User: My target is a DUF2487 domain-containing protein from Thermoactinomycetaceae: MMKLCTVDDQEWQQVAPFVDTLILPVASCLMEQKQVPFQSLHRLERVAERVEQGLQGRVFLLPTIVDYGMAAELFRAVIHNTVQSLQKSGFAHLVVLTDEKHTHLGDDESLDSPVFSMITKVVSCEPTDDMWELEKHVREATESIVQNWQNSY

The starting design is a 63-residue minibinder: HSREELISIIIKIGDELLRRGDYEAYQEAFEAYLEKDYEKILDILKDTGLTELAERFEEFLNQ

Backbone model:
Amino acid sequence: MMKLCTVDDQEWQQVAPFVDTLILPVASCLMEQKQVPFQSLHRLERVAERVEQGLQGRVFLLPTIVDYGMAAELFRAVIHNTVQSLQKSGFAHLVVLTDEKHTHLGDDESLDSPVFSMITKVVSCEPTDDMWELEKHVREATESIVQNWQNSY
Amino acid sequence: HSREELISIIIKIGDELLRRGDYEAYQEAFEAYLEKDYEKILDILKDTGLTELAERFEEFLNQ
């Protein structure tokens, strides 16, 4: 598993020639009166981890960027600037896995370029989702990533 | 023979398995690469019908 927070330099050197894709999870965690959106946050992170496991050797999973309740324009600027910095990283592809509140991230054409492709996948949260729905999200995101690799040639 | 050629071949193997949607074979092949189990990679290529890549990989290994 290639995650920024856990991989060491020796592990990285073995896989770096193969890794061309970053996965950036973007989530909401709006808390009020100790109400915490555990289900949506945990599903997004679990989907991200399962996608990385299935595509191990080509993808690198970044830590989740969490919106704790910023003004919308400020959070959009955080993500926009983060992606702009990643365009210079040497990786060729960015996959943004996000929740339903950030679907607009896929609409920013200024973040796409000839040498750095970006796709956005929305992981919806259903109140009664089970493991079967989790596997569906993982499969759909994985297939979209692979399709993007094939379309970028 | 060369590390660069090996990496190039492994990339092509991975690309083809992913293009087919054979994620299990992809994972097994990459794990075998990390373990340096090249015979297992060759078996995977034959089992998935990637005979041209199998011949190319076998030729590389016999250098």

How does it sit on the target?

Expert: Two helices make the interface. On the binder's first, I7, I10 and I11 gather around target F18, D15 forms a salt bridge with target R58, and L18 rests on target W149. On its second, F30 and Y33 also meet target F18, Y23 touches target T142, and Y26 and Q27 hydrogen-bond to the backbone of target Q56 and G54, respectively.

Every structure and outcome here is a computed prediction, with no binding measurements behind it. Each trial edits the parent sequence, meaning the best binder so far.

User: Suppose Y23→W replaces the tyrosine on target T142. Would the binder become poorer?

Expert: Yes, it is predicted to be far poorer, with no reliable bound arrangement. The larger ring may not fit against this target helix. Y23 stays.

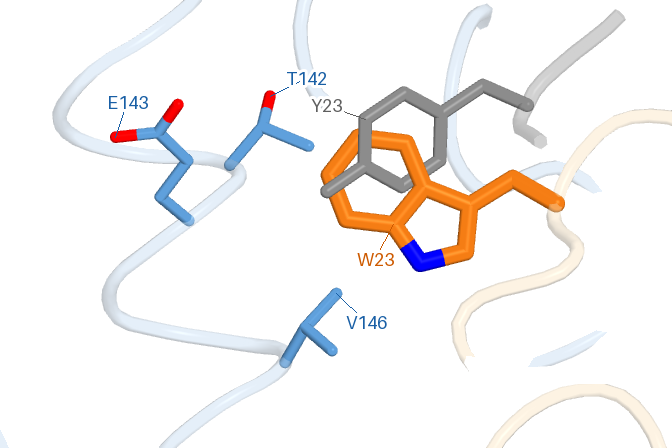
Y23→W near target T142, E143 and V146, with the old side chain gray, the new one orange and target residues blue. Only one of the repeated predictions is pictured each time, with dashes for its possible hydrogen bonds; the text counts only contacts that most of the models share.

User: Q27 contacts target G54, while L34 grazes target Q14, V15 and Q56. Up, down, or flat: how do Q27→I and L34→T affect binding?

Expert: Down, in the prediction. T34 gains a backbone hydrogen bond with target Q14, but I27 lies against target G54 and Q56 without glutamine's hydrogen bond, and F30 loses target F18. Those losses may outweigh the gain, and neither edit is kept.

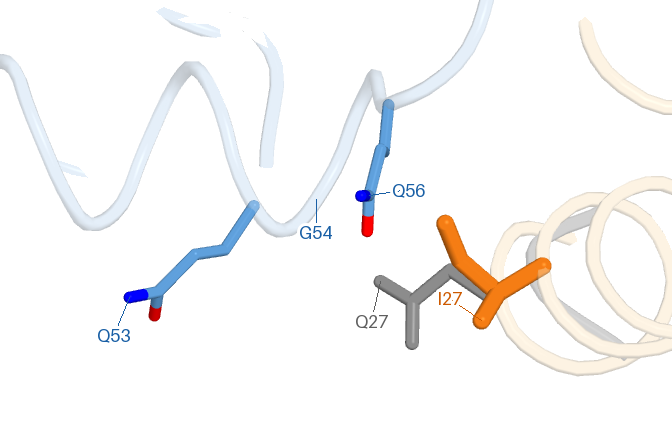
Q27→I near target Q53, G54 and Q56.

User: G14, in the binder's first helix, has no stable target contact. Does G14→N make it stick better?

Expert: Yes, predicted binding improves, and the edit enters the parent sequence. N14 only brushes target F18, but Y23 now also reaches target L55 and V146. Replacing a flexible glycine may steady the helix and help seat the binder.

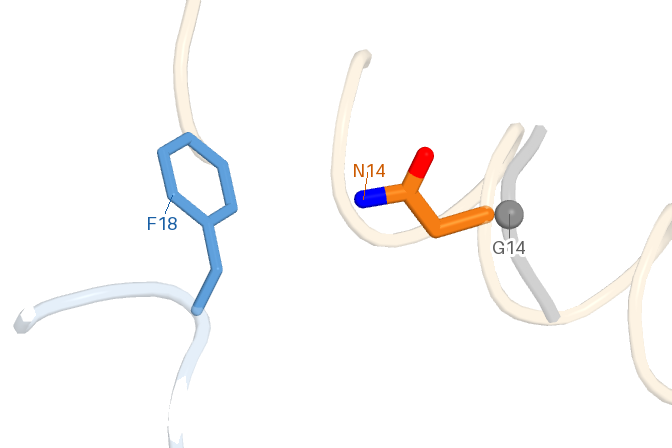
G14→N beside target F18.

User: Y26 lies against target L55 and Q56, bonding to the latter's backbone, and L34 skims target V15 and Q56. Would Y26→Q with L34→V make a poorer binder?

Expert: Yes, a far poorer one computationally, with no convincing placement on the target. Losing the tyrosine ring is a plausible cause, though valine also suits helices less well than leucine. Both edits are dropped.

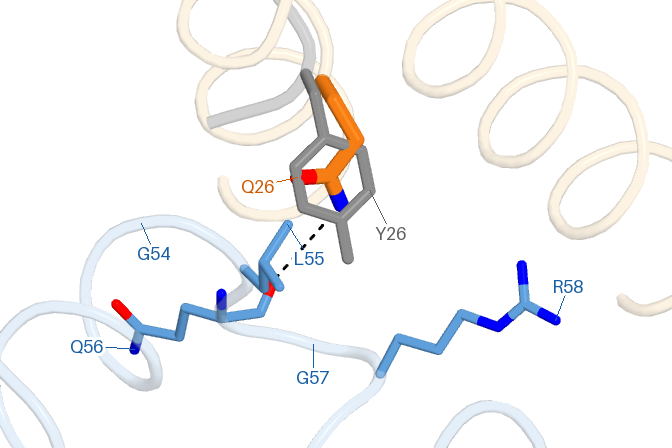
Y26→Q beside the target stretch from G54 to R58.

User: R3, early in the first helix, grazes target Q13 and P17, and F30 nestles among target V15, F18 and G57. Up, down, or flat for R3→A with F30→M?

Expert: Predicted binding goes down, so neither is kept. A3 makes no lasting contact, and M30 retains only target G57. A flexible chain probably covers this patch less well than a ring, although the arginine's loss may contribute.

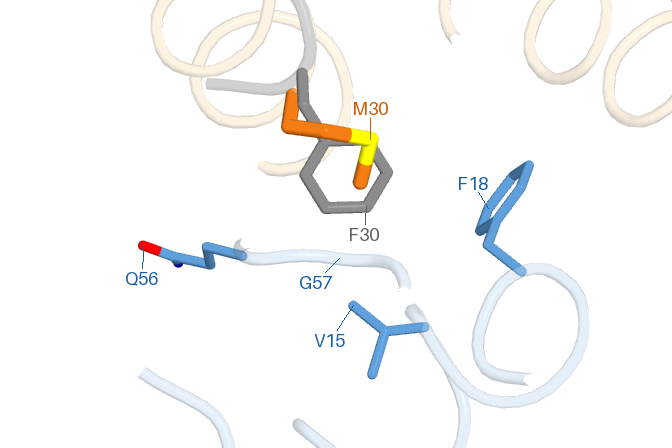
F30→M near target V15, F18, Q56 and G57.

User: Does binding improve with R3→H at that same peripheral position, plus I7→M where isoleucine meets target P17 and F18?

Expert: No, it is predicted to worsen, and the parent sequence stands. H3 loses the light contacts, while M7 keeps both partners. This trial and the previous one both remove R3, but neither isolates it, and the contacts offer no clear explanation.

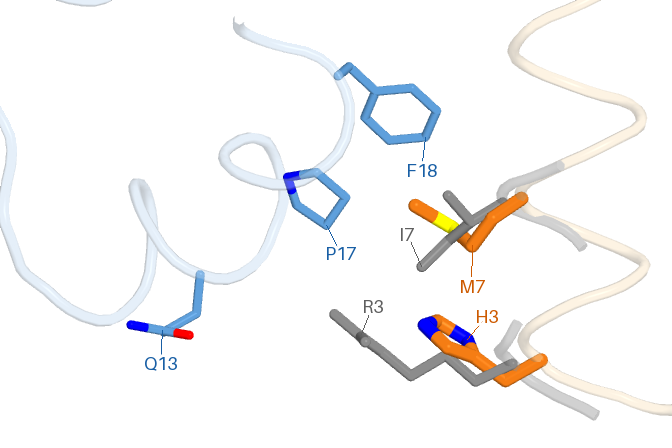
I7→M and R3→H near target Q13, P17 and F18.

User: Suppose F30→A replaces the ring on target V15, F18 and G57, and L34→F replaces the leucine skimming target V15 and Q56. Is the binder poorer?

Expert: Yes, far poorer as modelled, with no dependable bound structure. Alanine probably leaves a gap that a ring one helical turn away cannot fill. Both edits are discarded.

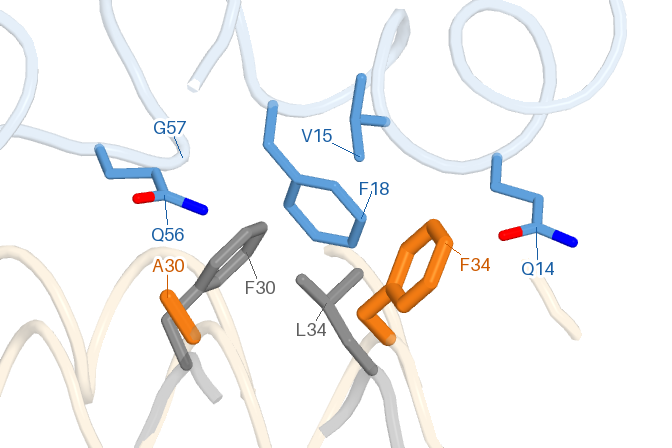
F30→A and L34→F near target Q14, V15, F18, Q56 and G57.

User: I11 and F30 both touch target F18. Up, down, or flat for I11→K with F30→W?

Expert: Up, by prediction, and both join the parent sequence. K11 still leans on target F18 and adds a hydrogen bond to the backbone of target P17. W30 covers target V15, F18 and G57, plus Q56. Lysine's nonpolar stem and charged tip may suit this edge, and tryptophan offers more surface, but their contributions cannot be separated here.

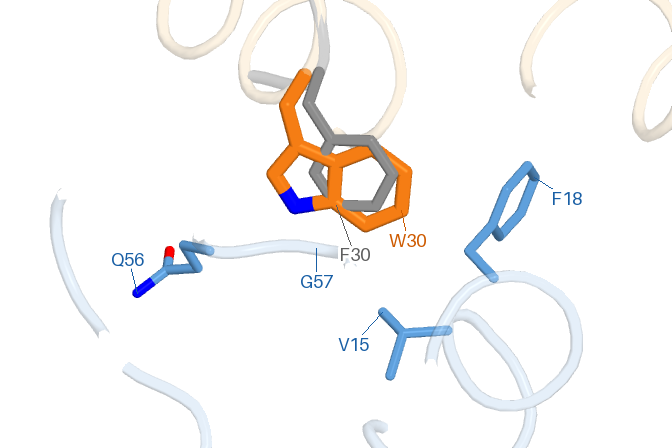
F30→W near target V15, F18, Q56 and G57.

User: Y26 holds target L55 and Q56, next to the patch under W30. Do Y26→L and W30→Y make the binder stick better?

Expert: No, computed binding is far worse, and no trustworthy complex emerges. Leucine cannot supply tyrosine's hydrogen bond, and Y30 may push a hydroxyl into a largely nonpolar patch. Neither carries forward.

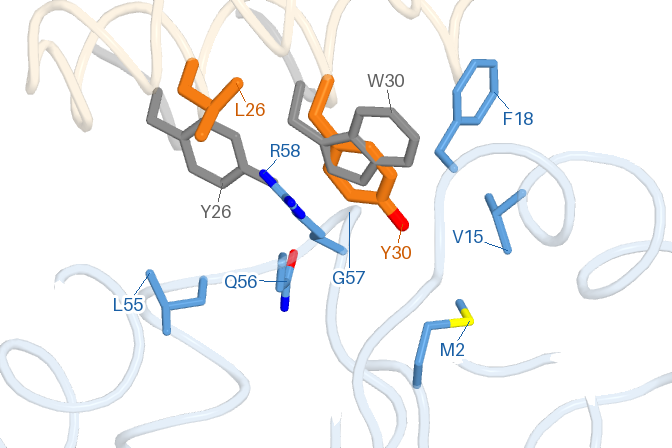
Y26→L and W30→Y near target V15, F18 and L55 through R58.

User: Q27 bonds to the backbone of target Q53 and G54, and Y33 rests on target F18. Would Q27→W with Y33→H give a poorer binder?

Expert: Yes, the prediction is poorer, so both are dropped. W27 merely grazes target Q53, while H33 still meets target F18. The missing hydrogen bonds may be responsible, as may histidine's smaller, more polar ring.

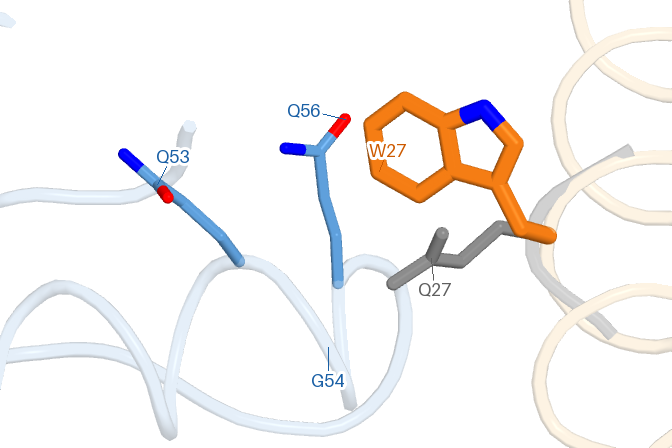
Q27→W near target Q53, G54 and Q56.

User: T51, in the binder's fourth helix, has no regular target partner. Up, down, or flat for T51→I?

Expert: Flat, in the prediction. I51 does not engage the target either, which probably explains the indifference. The parent sequence keeps T51.

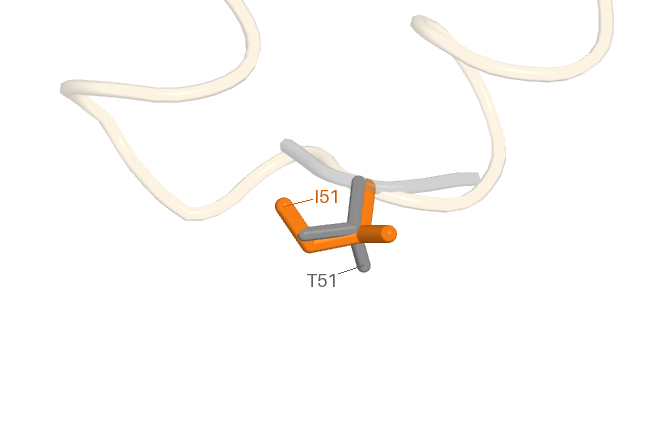
T51→I, with no target residue close enough to draw.

User: Does Y26→S alone, replacing the ring on target L55 and Q56, improve binding?

Expert: No, modelled binding is far worse, so Y26 stays. S26 has no stable contact, Y23 loses target L55, and Q27 loses its bond to target Q53. New contacts from N14 to target R58 and Q27 to target Q56 do not compensate. Serine retains a hydroxyl, so the tyrosine ring's reach and packing seem to matter.

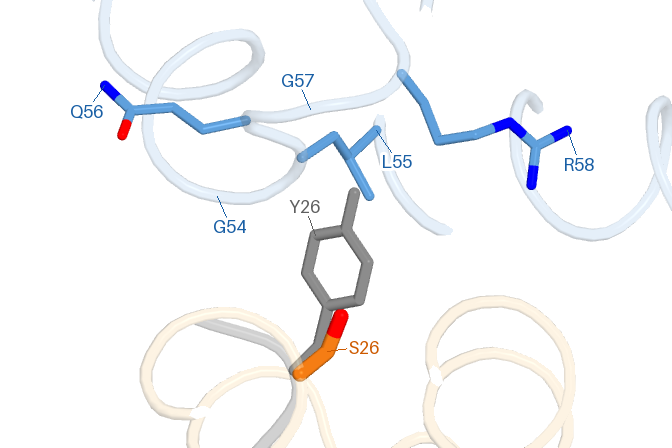
Y26→S beside target G54 through R58.

User: Neither G21, in the loop between the binder's first two helices, nor E28, in the second, holds a target contact. Suppose G21→R and E28→A are present. Is the binder poorer?

Expert: No, it is predicted to be better, and both edits enter the parent sequence. R21 forms a salt bridge with target E143, lies along target V146 and hydrogen-bonds to target Q147 and Q150. L34 gains a backbone bond with target Q14, though Q27 loses some contacts. A28 remains unengaged, so arginine's reach looks the likelier explanation, but it is not tested alone.

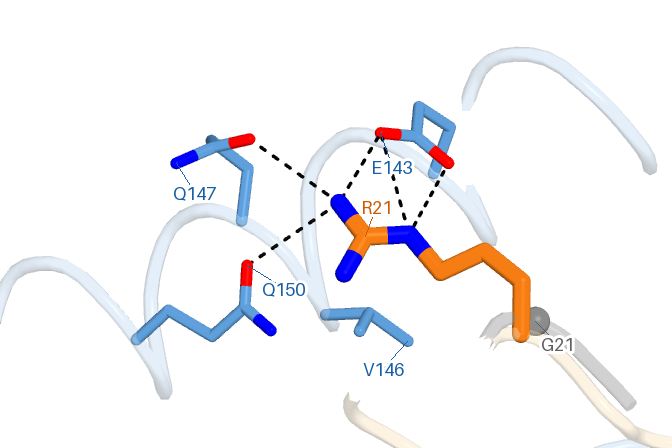
G21→R near target E143, V146, Q147 and Q150.

User: R19, in the first helix, just brushes target Q150. Up, down, or flat for R19→L?

Expert: Expected binding is flat, and R19 stays. L19 settles against target Q150 and Y153, while L34 loses its hold on target Q14. The gain and loss may cancel.

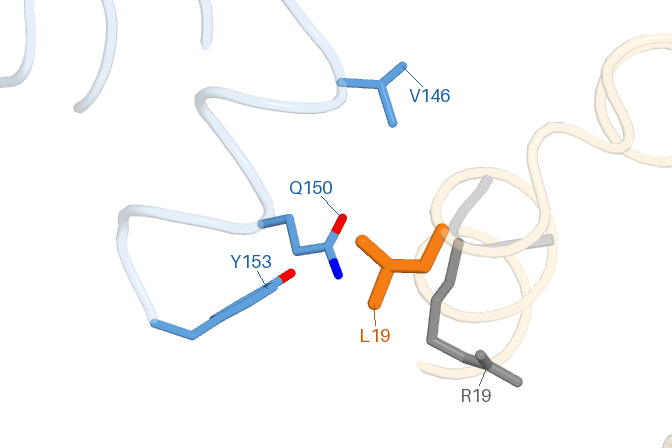
R19→L near target V146, Q150 and Y153.

User: K11 contacts target P17 and F18, and Y23 spans target L55, T142 and V146. Do K11→Q and Y23→V help the binder stick?

Expert: No, predicted binding is far worse, and neither is kept. Q11 preserves lysine's contacts, but V23 only skims the target. R21 loses target E143 and V146, although it and Y26 gain contacts elsewhere. Valine is probably too short to fill the tyrosine's space, though a cost from Q11 cannot be excluded.

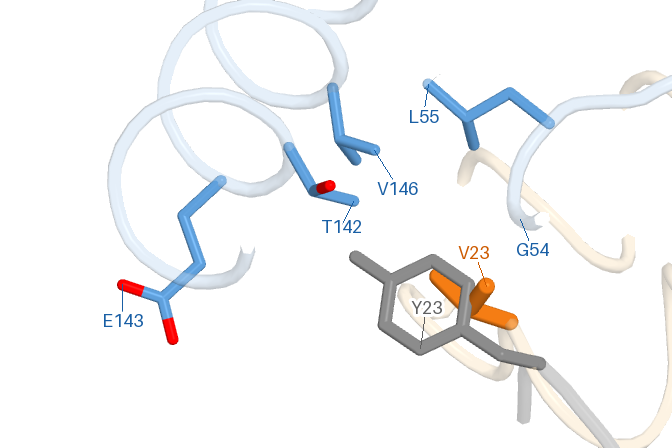
Y23→V near target G54, L55, T142, E143 and V146.

User: W30 covers target V15, F18, Q56 and G57, while E35, on the same binder helix, has no steady partner. Would W30→F with E35→K be poorer?

Expert: No, it is modelled as about equally good, leaving the parent sequence unchanged. F30 touches the same residues, K35 stays unengaged, and Y33 gains a bond to the backbone of target Q14. Either ring appears to serve, suggesting that tryptophan need not explain the earlier gain from I11→K with F30→W.

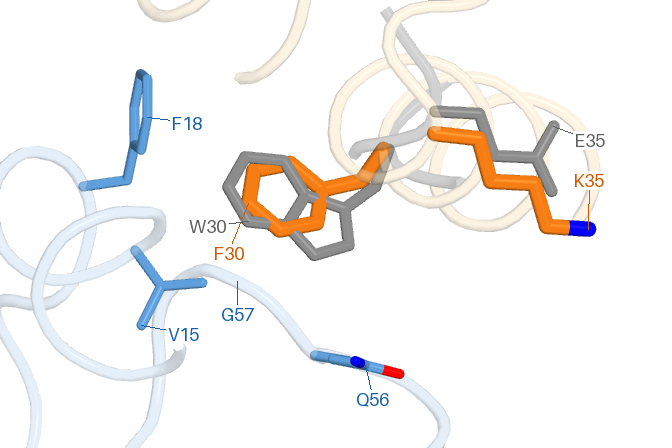
W30→F and E35→K, with target V15, F18, Q56 and G57.

User: D15 makes the salt bridge to target R58. Up, down, or flat for D15→N?

Expert: Flat, as computed, so D15 remains. N15 hydrogen-bonds to the same arginine, while Q27 gains packing against target G54 and L34 loses target Q14. A neutral polar partner seems sufficient here.

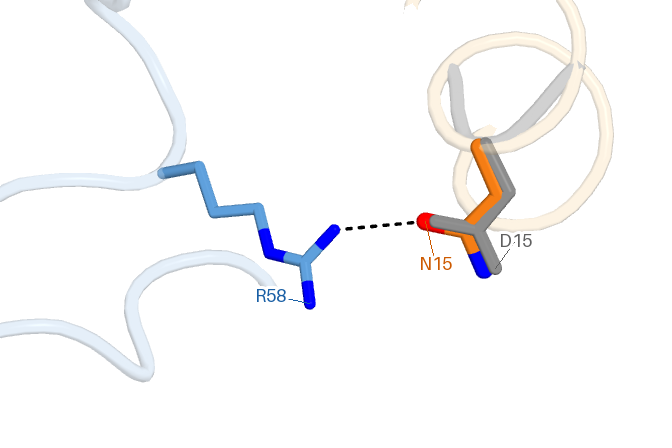
D15→N beside target R58.

User: A29 and K40, in the binder's second and third helices, lack stable target contacts. Do A29→S and K40→R improve binding?

Expert: No, predicted binding stays roughly where it is, probably because neither new side chain engages the target. Neither is adopted.

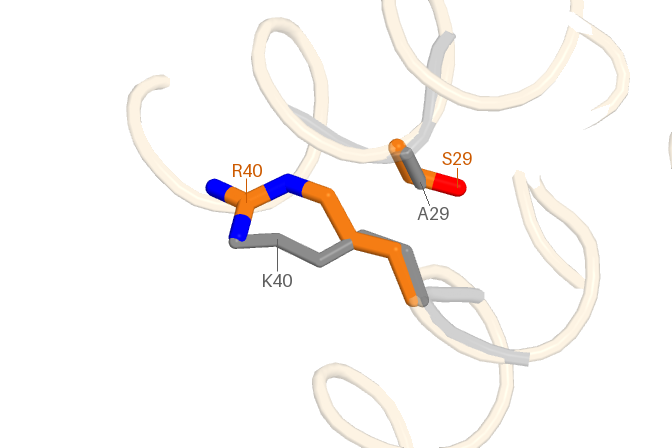
A29→S and K40→R, with no target residue close enough to draw.

User: Suppose L18→Y replaces the leucine resting on target W149. Does the binder become poorer?

Expert: Yes, far poorer in the prediction, so L18 stays. Y18 keeps target W149 and adds target L55 and R58, so the contacts alone do not explain the drop. The larger ring may crowd the interface or bury its hydroxyl without a partner.

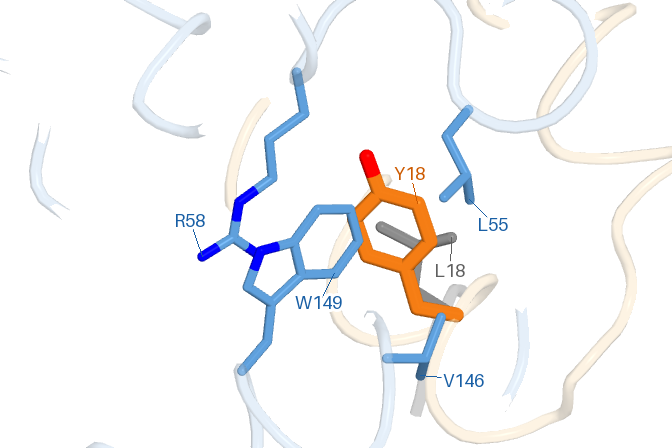
L18→Y near target L55, R58, V146 and W149.

User: Which design is best overall?

Expert: The one carrying I11→K, G14→N, G21→R, E28→A and F30→W: HSREELISIIKKINDELLRRRDYEAYQAAWEAYLEKDYEKILDILKDTGLTELAERFEEFLNQ

It is predicted to bind far better than the starting design, and its interface is modelled with confidence.

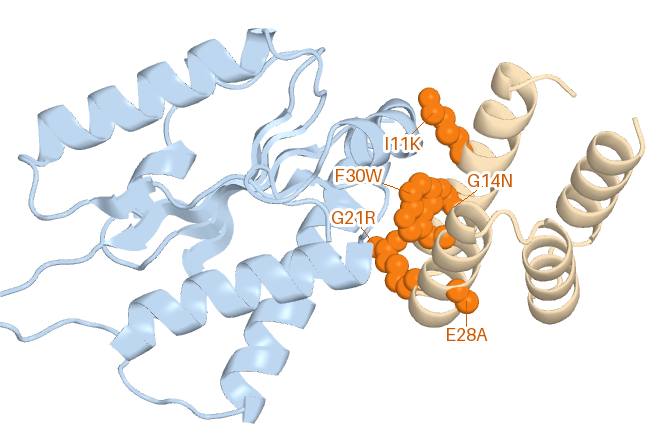
The final complex, with the target pale blue, the binder pale orange and side chains that differ from the start as orange spheres.

User: What does this target want from a binder?

Expert: The predictions favor an aromatic face on the binder's second helix: Y23 across target L55, T142 and V146, Y26 reaching the backbone of target Q56, and W30 or F30 over target V15, F18 and G57. Binder I7, I10, K11 and Y33 surround target F18, and a compact L18 meets target W149.

Around that core, they favor polar partners: K11 and Q27 for the target's backbone, D15 or N15 for target R58, and a long, positive R21 for target E143, Q147 and Q150. Support for K11, Q27 and R21 comes only from paired edits, whereas N14 improves on glycine by itself.

They argue against shrinking Y26, enlarging Y23 to tryptophan or L18 to tyrosine, and, on paired evidence, removing the ring at binder position 23 or 30. Fit appears to matter more than simply touching more of the target.